# Shaping an antibody interface against the toxin RelE

The surface this antibody covers on RelE, an addiction module toxin from Pasteurellaceae, is mostly helical. One part is rich in lysine and arginine, while another presents leucines, alanines and aromatic rings. The binder is an antibody Fv, with residues numbered sequentially along each chain.

Target sequence: MQKIFKTKAFEKFARKAQISDEILLEAIYRANQGLIDADLGHFIIKQRIATNGRGRSGSYRMIIFYQINNRSYFVAGFAKNQQENLSAAEFIALKALSKIYQQLTDDELNLLLQNNKLIEIKQEISDDE

Starting design: VH: EVQLVESGGGLVQPGGSLRLSCAASGFVSKDAVMNWVRQAPGKGLEWVGEIQTHVVFYTTHYAESVKGRFTISRDDSKNSLYLQMNSLKTEDTAVYYCARDDEDLLIVLLGRPPQNPWGQGTTVTVSS VL: DIVMTQTPLSLSVTPGQPASISCKSSQSVTEKAGETYLNWVLQKPGQSPQRLIYEVSKRDSGVPDRFSGSGSGTDFTLKISRVEAEDVGVYYCMQDFDNTTFGQGTKLEIK

Predicted complex (target, then binder):
Amino acid sequence: MQKIFKTKAFEKFARKAQISDEILLEAIYRANQGLIDADLGHFIIKQRIATNGRGRSGSYRMIIFYQINNRSYFVAGFAKNQQENLSAAEFIALKALSKIYQQLTDDELNLLLQNNKLIEIKQEISDDE
Amino acid sequence: EVQLVESGGGLVQPGGSLRLSCAASGFVSKDAVMNWVRQAPGKGLEWVGEIQTHVVFYTTHYAESVKGRFTISRDDSKNSLYLQMNSLKTEDTAVYYCARDDEDLLIVLLGRPPQNPWGQGTTVTVSS
Amino acid sequence: DIVMTQTPLSLSVTPGQPASISCKSSQSVTEKAGETYLNWVLQKPGQSPQRLIYEVSKRDSGVPDRFSGSGSGTDFTLKISRVEAEDVGVYYCMQDFDNTTFGQGTKLEIK
Repeated sequence: MQKIFKTKAFEKFARKAQISDEILLEAIYRANQGLIDADLGHFIIKQRIATNGRGRSGSYRMIIFYQINNRSYFVAGFAKNQQENLSAAEFIALKALSKIYQQLTDDELNLLLQNNKLIEIKQEISDDE
Repeated sequence: EVQLVESGGGLVQPGGSLRLSCAASGFVSKDAVMNWVRQAPGKGLEWVGEIQTHVVFYTTHYAESVKGRFTISRDDSKNSLYLQMNSLKTEDTAVYYCARDDEDLLIVLLGRPPQNPWGQGTTVTVSS
Repeated sequence: DIVMTQTPLSLSVTPGQPASISCKSSQSVTEKAGETYLNWVLQKPGQSPQRLIYEVSKRDSGVPDRFSGSGSGTDFTLKISRVEAEDVGVYYCMQDFDNTTFGQGTKLEIK
């Protein structure tokens, strides 16, 4: 089972934007099915907020470190009109950060959780079990 | 061991502008949320605003009392934080502190305690 | 904005005696995953503020263990088990769940 996390900065963004964990899980499930808005390489993807026919979507974009050793991390979010394209400097910073995440051991991950640098999105087991 | 030094305070007339700086020294990580906090004479602490790290595009947030008048920026190549204050009012008279909230993963992974340093403050006086 | 209300606003304590400061937030400062964004800051006379406690009960580096934080929901407490002369100053609770806000401050003095 893929584990899914938010950085502390992303959690603050999601709370202010009223983006629920359910919406974030849906974005990962779409990515797992190959529905990825932009694959930037280095385990970095960009995703839009899904609306599933509830009116207009795409007010927000998200940067995700996707499927690093069966883990995914929501790193940054922004409004569509605030950031169209990453600058070269921003992308270099994201690649460097992604490399740190690629090298995390389980013990190091637990240390980041204990120090509130990461927040796990809880996934509930289906009643079919 | 990170030290913060504010500068740029002074006397200014109502309606004027002033730019404050906060310089970091020591072993400085670029993965920190930076804050401005002020304290009017004889009063408590009041948060002014924050600026996030570059990986979240330096997103800023402000207290309602300063929104539209104050702008926070940072230059990570100089380890510096700035506060541009426009349309100053007498109620903006205060000591202005910068503070750093450490978000660096490497400090945690190396087993170092998290740091929350504050500068010594710089005084802004807004009066006729 | 989340309003932080401290009581008392002033304390006068005999050295070696305990002190207790209450802080109430106008709404929850706990995110859904259970993390609580409640901190305590001390400003000693003539000095810059310094954080003592973060996440309700975690002491910052170098903070003596006579300082302890507790609480849940909207009700939080800072306790000093044995007050020392160096503990004088103004204590603020503050939240950073949303835009940061501080309580009014509690001035601690030695009798």

All structures and binding outcomes here are computational estimates, and none has been measured. Each trial applies two swaps to the current lead, the best design so far.

## Trial 1

Heavy-chain p.Val56Trp enlarges a residue resting on target Ala9 and Ala76, while heavy-chain p.Leu109Glu replaces a leucine touching target Leu104, Glu108 and Leu112. With these swaps, predicted affinity falls sharply, and the starting design stays.

No reliable pose emerges, so the reasons are inferred. Tryptophan may be too bulky for the site, and glutamate would bring a negative charge against two leucines and another acid.

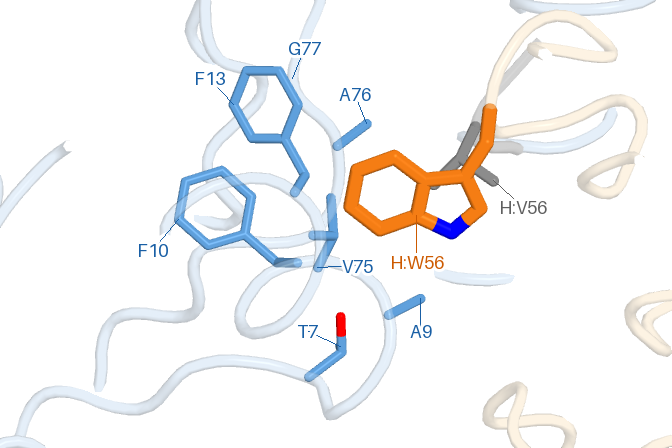
Heavy-chain p.Val56Trp near target Ala9 and Ala76, with the old side chain gray, the new one orange and target residues blue. The close-ups each come from a single predicted structure, whose polar contacts are dashed; the discussion ignores those that don't recur across predictions.

## Trial 2

Heavy-chain p.Phe57Ile removes a ring lying against target Phe78, Leu86 and Glu90. Heavy-chain p.Val108Ala trims a residue touching target Leu111, Leu112, Asn115 and Lys117. If both are introduced, binding is expected to weaken, so neither is kept.

The new contacts are uncertain, but both side chains shrink and probably bury less nonpolar surface.

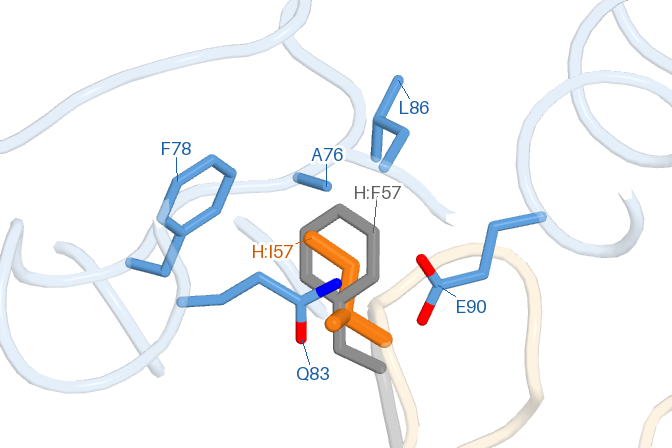
Heavy-chain p.Phe57Ile beside target Phe78, Leu86 and Glu90.

## Trial 3

Light-chain p.Glu55Tyr replaces a hydrogen-bond partner of target Asn116, and light-chain p.Asp98Ile replaces a salt-bridge partner of target Lys16. The pair likely disfavors complex formation in the model and is dropped.

The complex cannot be placed with confidence. Giving up two acids at once may reduce attraction to this lysine-rich surface.

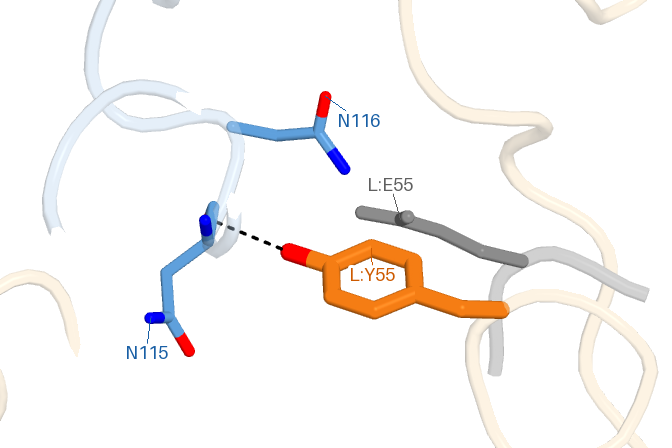
Light-chain p.Glu55Tyr beside target Asn115 and Asn116.

## Trial 4

Heavy-chain p.Leu105Phe alters a contact with target Tyr101, Leu112 and Lys117, and heavy-chain p.Val108Lys alters the neighboring one with Leu111, Leu112, Asn115 and Lys117. In the computational screen, the pair is predicted to weaken binding greatly, and the current lead stands.

There is no dependable structure to inspect. A rigid ring may crowd the site, and the added lysine would face leucines and the like charge of target Lys117.

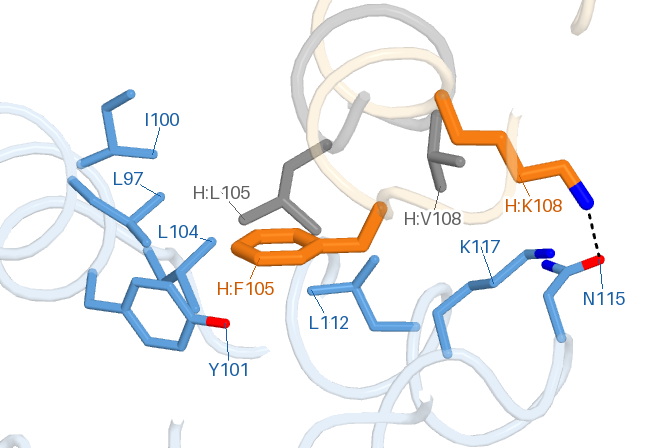
Heavy-chain p.Leu105Phe and p.Val108Lys among target Tyr101, Leu112 and Lys117.

## Trial 5

Heavy-chain p.Leu105Ile reshapes the residue against target Tyr101, Leu112 and Lys117. Light-chain p.Glu31Tyr replaces an acid lying close to target Glu11. The predicted effect on binding is strongly favorable, and this variant becomes the current lead.

Heavy-chain Ile105 keeps the same partners, while light-chain Tyr31 hydrogen-bonds to target Lys6 and touches Glu11 and Ile119. Elsewhere, heavy-chain Phe57 and Leu106 reach target Ala76 and Ile100, respectively. Light-chain Lys32 pairs with target Asp21, although light-chain Lys58 loses its bond to the target Gln114 backbone. A better aliphatic fit or relief of charge repulsion could contribute, but the paired swaps cannot be separated.

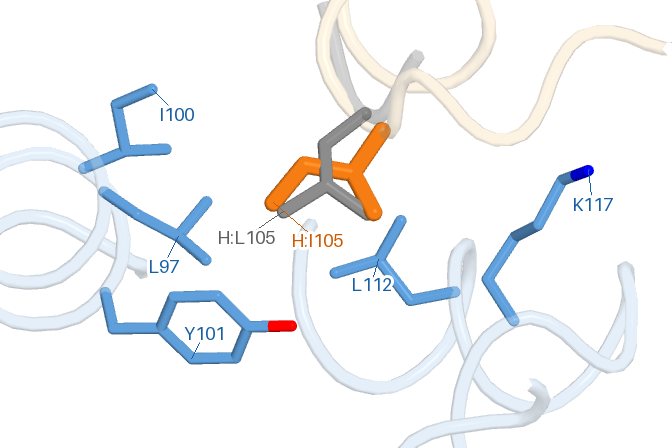
Heavy-chain p.Leu105Ile among target Tyr101, Leu112 and Lys117.

## Trial 6

Light-chain p.Glu55Arg and p.Asn99Thr change residues that hydrogen-bond to target Asn116 and Lys16, respectively. The modeled complex suggests much looser binding than the current lead, so both are discarded.

The arginine still bonds to Asn116, but the threonine only grazes Lys16. Light-chain links to target Lys6 and Asp21 vanish, though heavy-chain Asp101 gains a salt bridge to target Lys8. Turning an acid into a base near a positive surface may be costly even when its hydrogen bond survives.

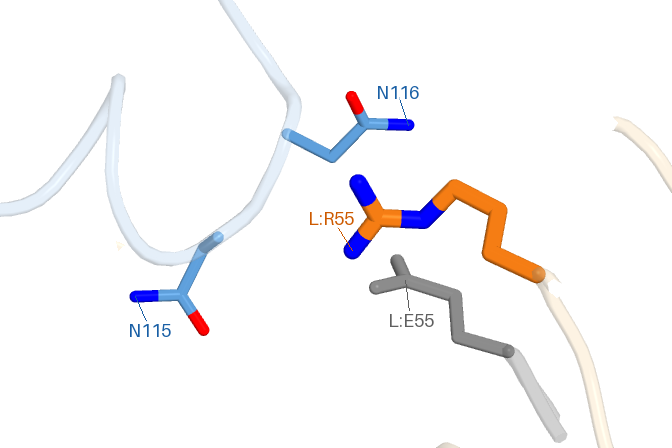
Light-chain p.Glu55Arg beside target Asn115 and Asn116.

## Trial 7

Heavy-chain p.Leu109Val shortens a residue touching target Leu104, Glu108 and Leu112. Light-chain p.Lys32Tyr replaces the salt-bridge partner of target Asp21. With these changes, affinity is expected to drop steeply, and the current lead is retained.

The pose is unresolved. Valine may fail to span the gap that leucine fills, and tyrosine cannot supply the lost charge.

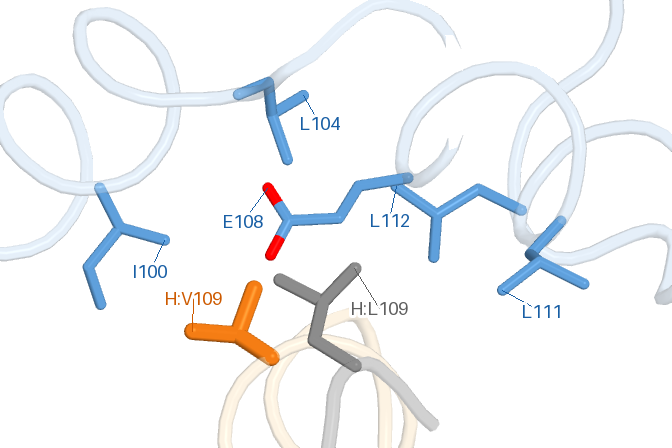
Heavy-chain p.Leu109Val near target Leu104, Glu108 and Leu112.

## Trial 8

Heavy-chain p.Phe57Met replaces the ring against target Ala76, Phe78, Leu86 and Glu90, while light-chain p.Asp98Gln neutralizes the partner of target Lys16. If these enter the binder, binding is predicted to weaken markedly, so neither carries forward.

No trustworthy contacts are available. Flexible methionine may be a poor substitute for a flat ring, and the contribution of the lost charge is unclear.

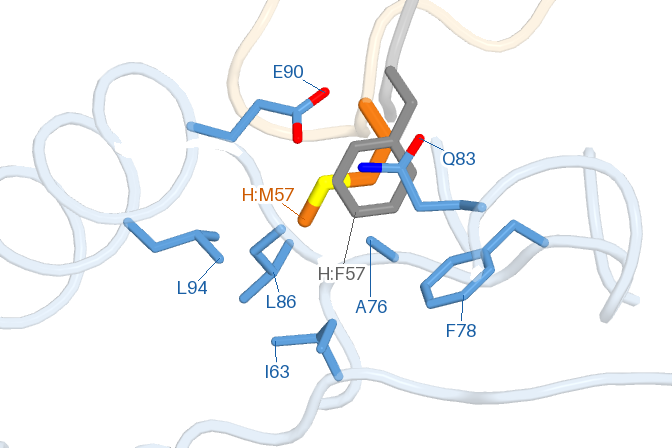
Heavy-chain p.Phe57Met among target Ala76, Phe78, Leu86 and Glu90.

## Trial 9

Heavy-chain p.Ile105Val takes a carbon from the residue touching target Tyr101, Leu112 and Lys117. Light-chain p.Tyr37Phe takes the hydroxyl from a ring against target Lys8. The pair is predicted to strongly disfavor complex formation and is set aside.

The valine retains only Leu112, while the phenylalanine still meets Lys8 and light-chain Tyr31 gains a bond to target Asp21. Reduced packing at heavy-chain position 105 is the more visible explanation, though it is not isolated.

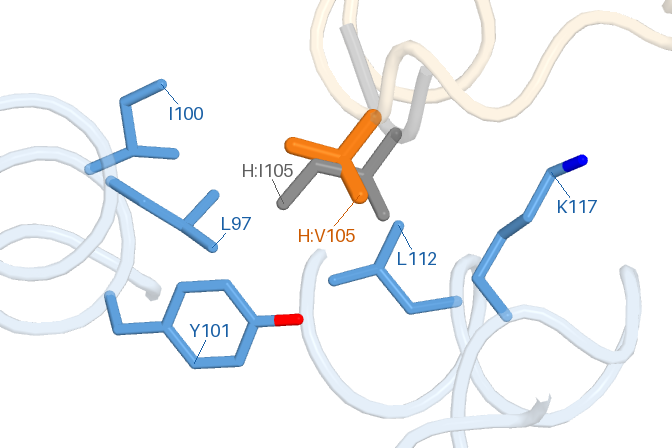
Heavy-chain p.Ile105Val among target Tyr101, Leu112 and Lys117.

## Trial 10

Heavy-chain p.Asp102Ser changes a residue that just brushes target Lys117, and light-chain p.Asn99Arg changes one hydrogen-bonded to target Lys16. The screen predicts far weaker binding, leaving the current lead in place.

The model settles on no clear arrangement. Arginine may repel Lys16, and both swaps make the binder more positive opposite target lysines.

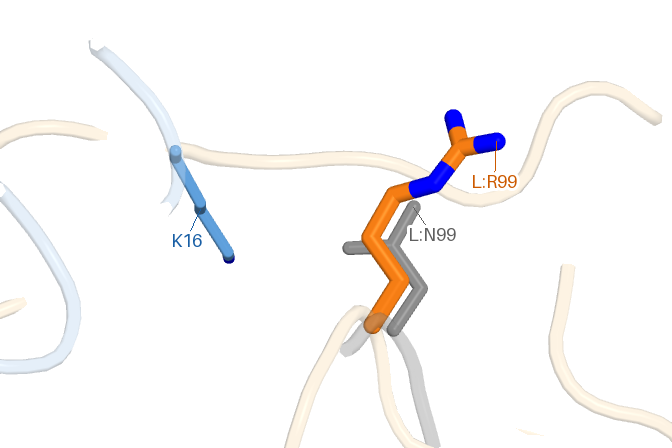
Light-chain p.Asn99Arg beside target Lys16.

## Trial 11

Heavy-chain p.Glu50Asp shortens the acid paired with target Lys12. Light-chain p.Tyr31Phe alters a residue that bonds to target Lys6 and touches Glu11 and Ile119. The computed effect on binding is severely detrimental, and neither swap is kept.

The aspartate holds no steady contact, and the phenylalanine now lies against target Glu11 and Arg15. Light-chain Glu35 also loses its salt bridge to target Lys8. The shorter acid probably cannot reach Lys12, a reminder that preserving charge need not preserve geometry.

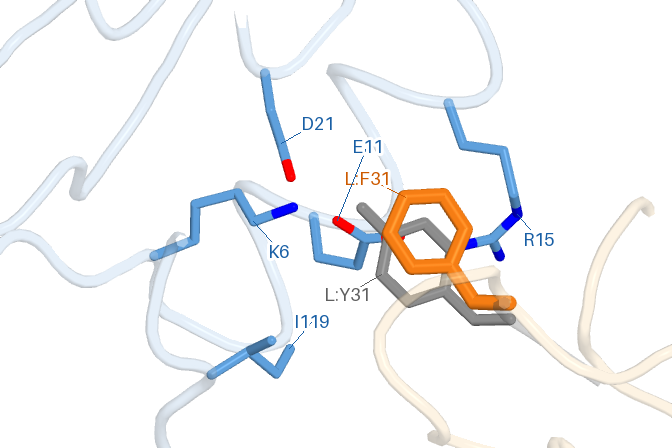
Light-chain p.Tyr31Phe near target Lys6, Glu11 and Arg15.

## Trial 12

Heavy-chain p.Val56Asn puts a polar group where valine touches target Ala76. Light-chain p.Glu35Ile replaces an acid that pairs with target Lys8 and rests on Asn116. The modeled complex suggests tighter binding, and both swaps join the current lead.

The asparagine only skims target Ala9, Val75 and Ala76, while the isoleucine fits against Lys8, Asn116 and Ile119. Heavy-chain Thr59 gains a hydrogen bond to target Gln82, and light-chain Asp96 gains a backbone hydrogen bond with target Lys12. Together these contacts may outweigh the lost salt bridge.

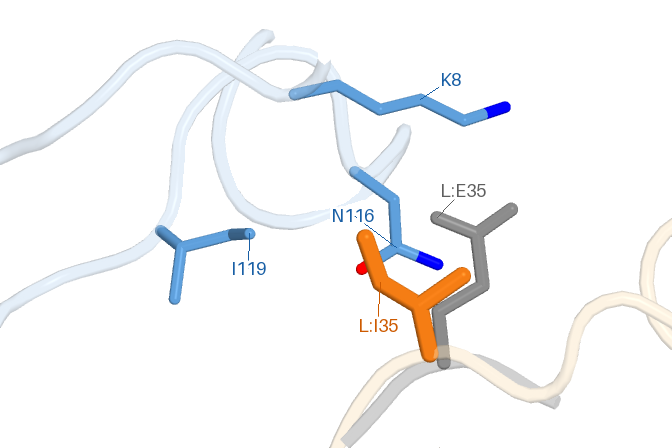
Light-chain p.Glu35Ile among target Lys8, Asn116 and Ile119.

## Trial 13

Light-chain p.Tyr31Glu replaces a ring that bonds to target Lys6 and Asp21 and touches Glu11 and Ile119. Light-chain p.Asn99Gly removes a side chain bonded to target Lys16. With both, predicted affinity stays about level, and the current lead is unchanged.

The glutamate sits near the like charge of Glu11, the glycine makes no lasting contact, and light-chain Asp98 loses its salt bridge. Heavy-chain Val55 gains target Leu94, but the contacts do not explain why so many losses are tolerated.

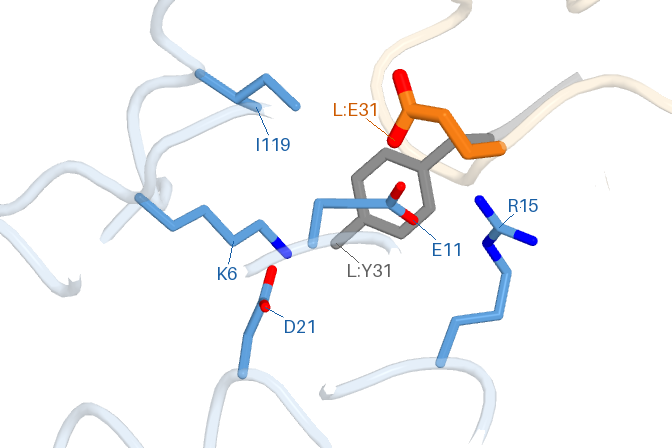
Light-chain p.Tyr31Glu near target Lys6, Glu11 and Asp21.

## Trial 14

Heavy-chain p.His54Leu changes a residue against target Ala89 and Glu90. Light-chain p.Tyr31Asn replaces the ring contacting target Lys6, Glu11, Asp21 and Ile119. If both are introduced, binding is predicted to improve, making this the current lead.

The leucine adds target Ala93 to its contacts, and the asparagine hydrogen-bonds to Glu11. Heavy-chain Val55 reaches target Leu94, and heavy-chain Glu103 pairs with target Lys8, while light-chain contacts with Lys8 and Asp21 fade. Leucine plausibly suits the alanine-bearing helix, and a neutral amide can engage an acid without repulsion.

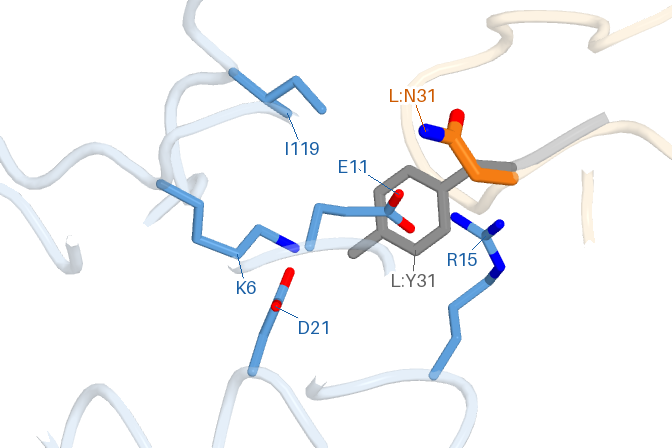
Light-chain p.Tyr31Asn near target Lys6, Glu11 and Asp21.

## Trial 15

Light-chain p.Phe97Tyr adds a hydroxyl to a ring against target Arg15, and light-chain p.Asp98Tyr replaces the acid paired with target Lys16. In the model, the pair likely leaves complex formation about the same, and it is not adopted.

Both positions keep their backbone hydrogen bonds, to target Arg15 and Lys12 respectively. Light-chain Tyr98 lies along Arg15 and Lys16, while heavy-chain His61 loses touch with Lys16. Ring packing may compensate for the missing salt bridge.

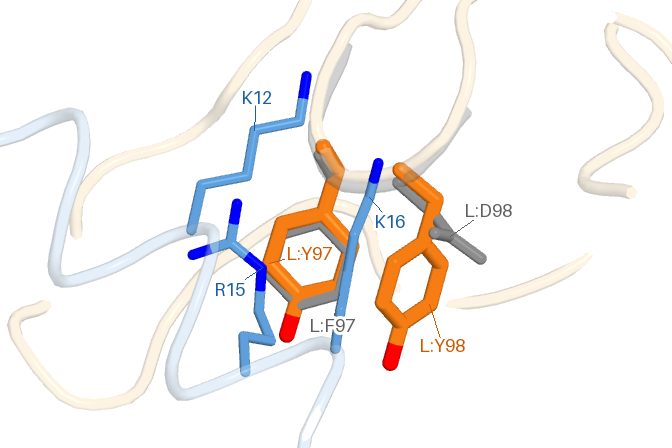
Light-chain p.Asp98Tyr and p.Phe97Tyr beside target Lys12, Arg15 and Lys16.

## Trial 16

Heavy-chain p.Phe57Leu replaces the ring against target Ala76, Phe78, Leu86 and Glu90. Heavy-chain p.Glu103Phe replaces the acid paired with target Lys8. The screen predicts weaker binding, so the current lead holds.

The leucine meets target Phe78, Gln83 and Glu90 but misses Ala76 and Leu86, and the new phenylalanine scarcely reaches Lys117. Heavy-chain Thr59 also loses its bond to target Gln82. Poorer packing and lost polar contacts may share responsibility.

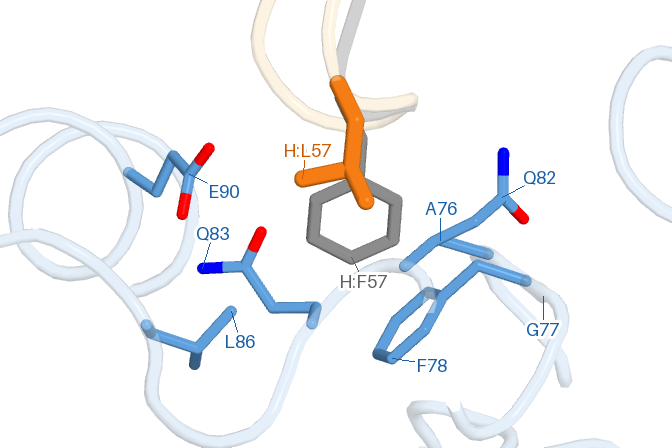
Heavy-chain p.Phe57Leu among target Phe78, Gln83, Leu86 and Glu90.

## What the predictions favor

The best design overall comes from trial 14, with a confidently modeled interface and far better predicted binding than the start. It carries heavy-chain p.His54Leu, p.Val56Asn and p.Leu105Ile, with light-chain p.Glu31Asn and p.Glu35Ile.

Final design: VH: EVQLVESGGGLVQPGGSLRLSCAASGFVSKDAVMNWVRQAPGKGLEWVGEIQTLVNFYTTHYAESVKGRFTISRDDSKNSLYLQMNSLKTEDTAVYYCARDDEDILIVLLGRPPQNPWGQGTTVTVSS VL: DIVMTQTPLSLSVTPGQPASISCKSSQSVTNKAGITYLNWVLQKPGQSPQRLIYEVSKRDSGVPDRFSGSGSGTDFTLKISRVEAEDVGVYYCMQDFDNTTFGQGTKLEIK

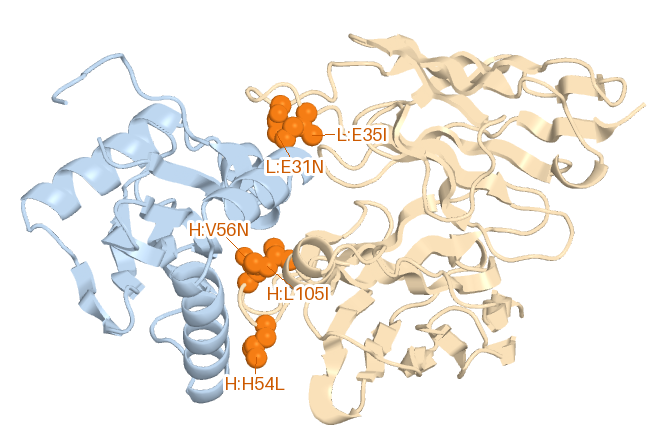
The whole final complex, with the target pale blue, the binder pale orange and side chains that differ from the start as orange spheres.

On the target's nonpolar surface, the predictions favor closely fitted heavy-chain side chains: aromatic Phe57 against target Phe78 and Leu86, aliphatic Leu54 and Val55 around target Ala93, and Ile105, Val108 and Leu109 around target Leu112.

On the charged surface, they favor heavy-chain Glu50 and Glu103 reaching target Lys12 and Lys8. Light-chain Glu55 and Ile35 cover target Asn116, and light-chain Asn31 bonds to target Glu11. Light-chain positions 31 and 97 to 99 accept some variety, depending on the accompanying swap.

Because swaps come in pairs, rules for single positions remain inferences. Still, the predictions argue against shortening or charging heavy-chain positions 108 and 109, resizing heavy-chain Ile105, removing the ring of heavy-chain Phe57, placing a bulky ring at heavy-chain position 56, shortening heavy-chain Glu50, or adding positive charge opposite the target's lysines.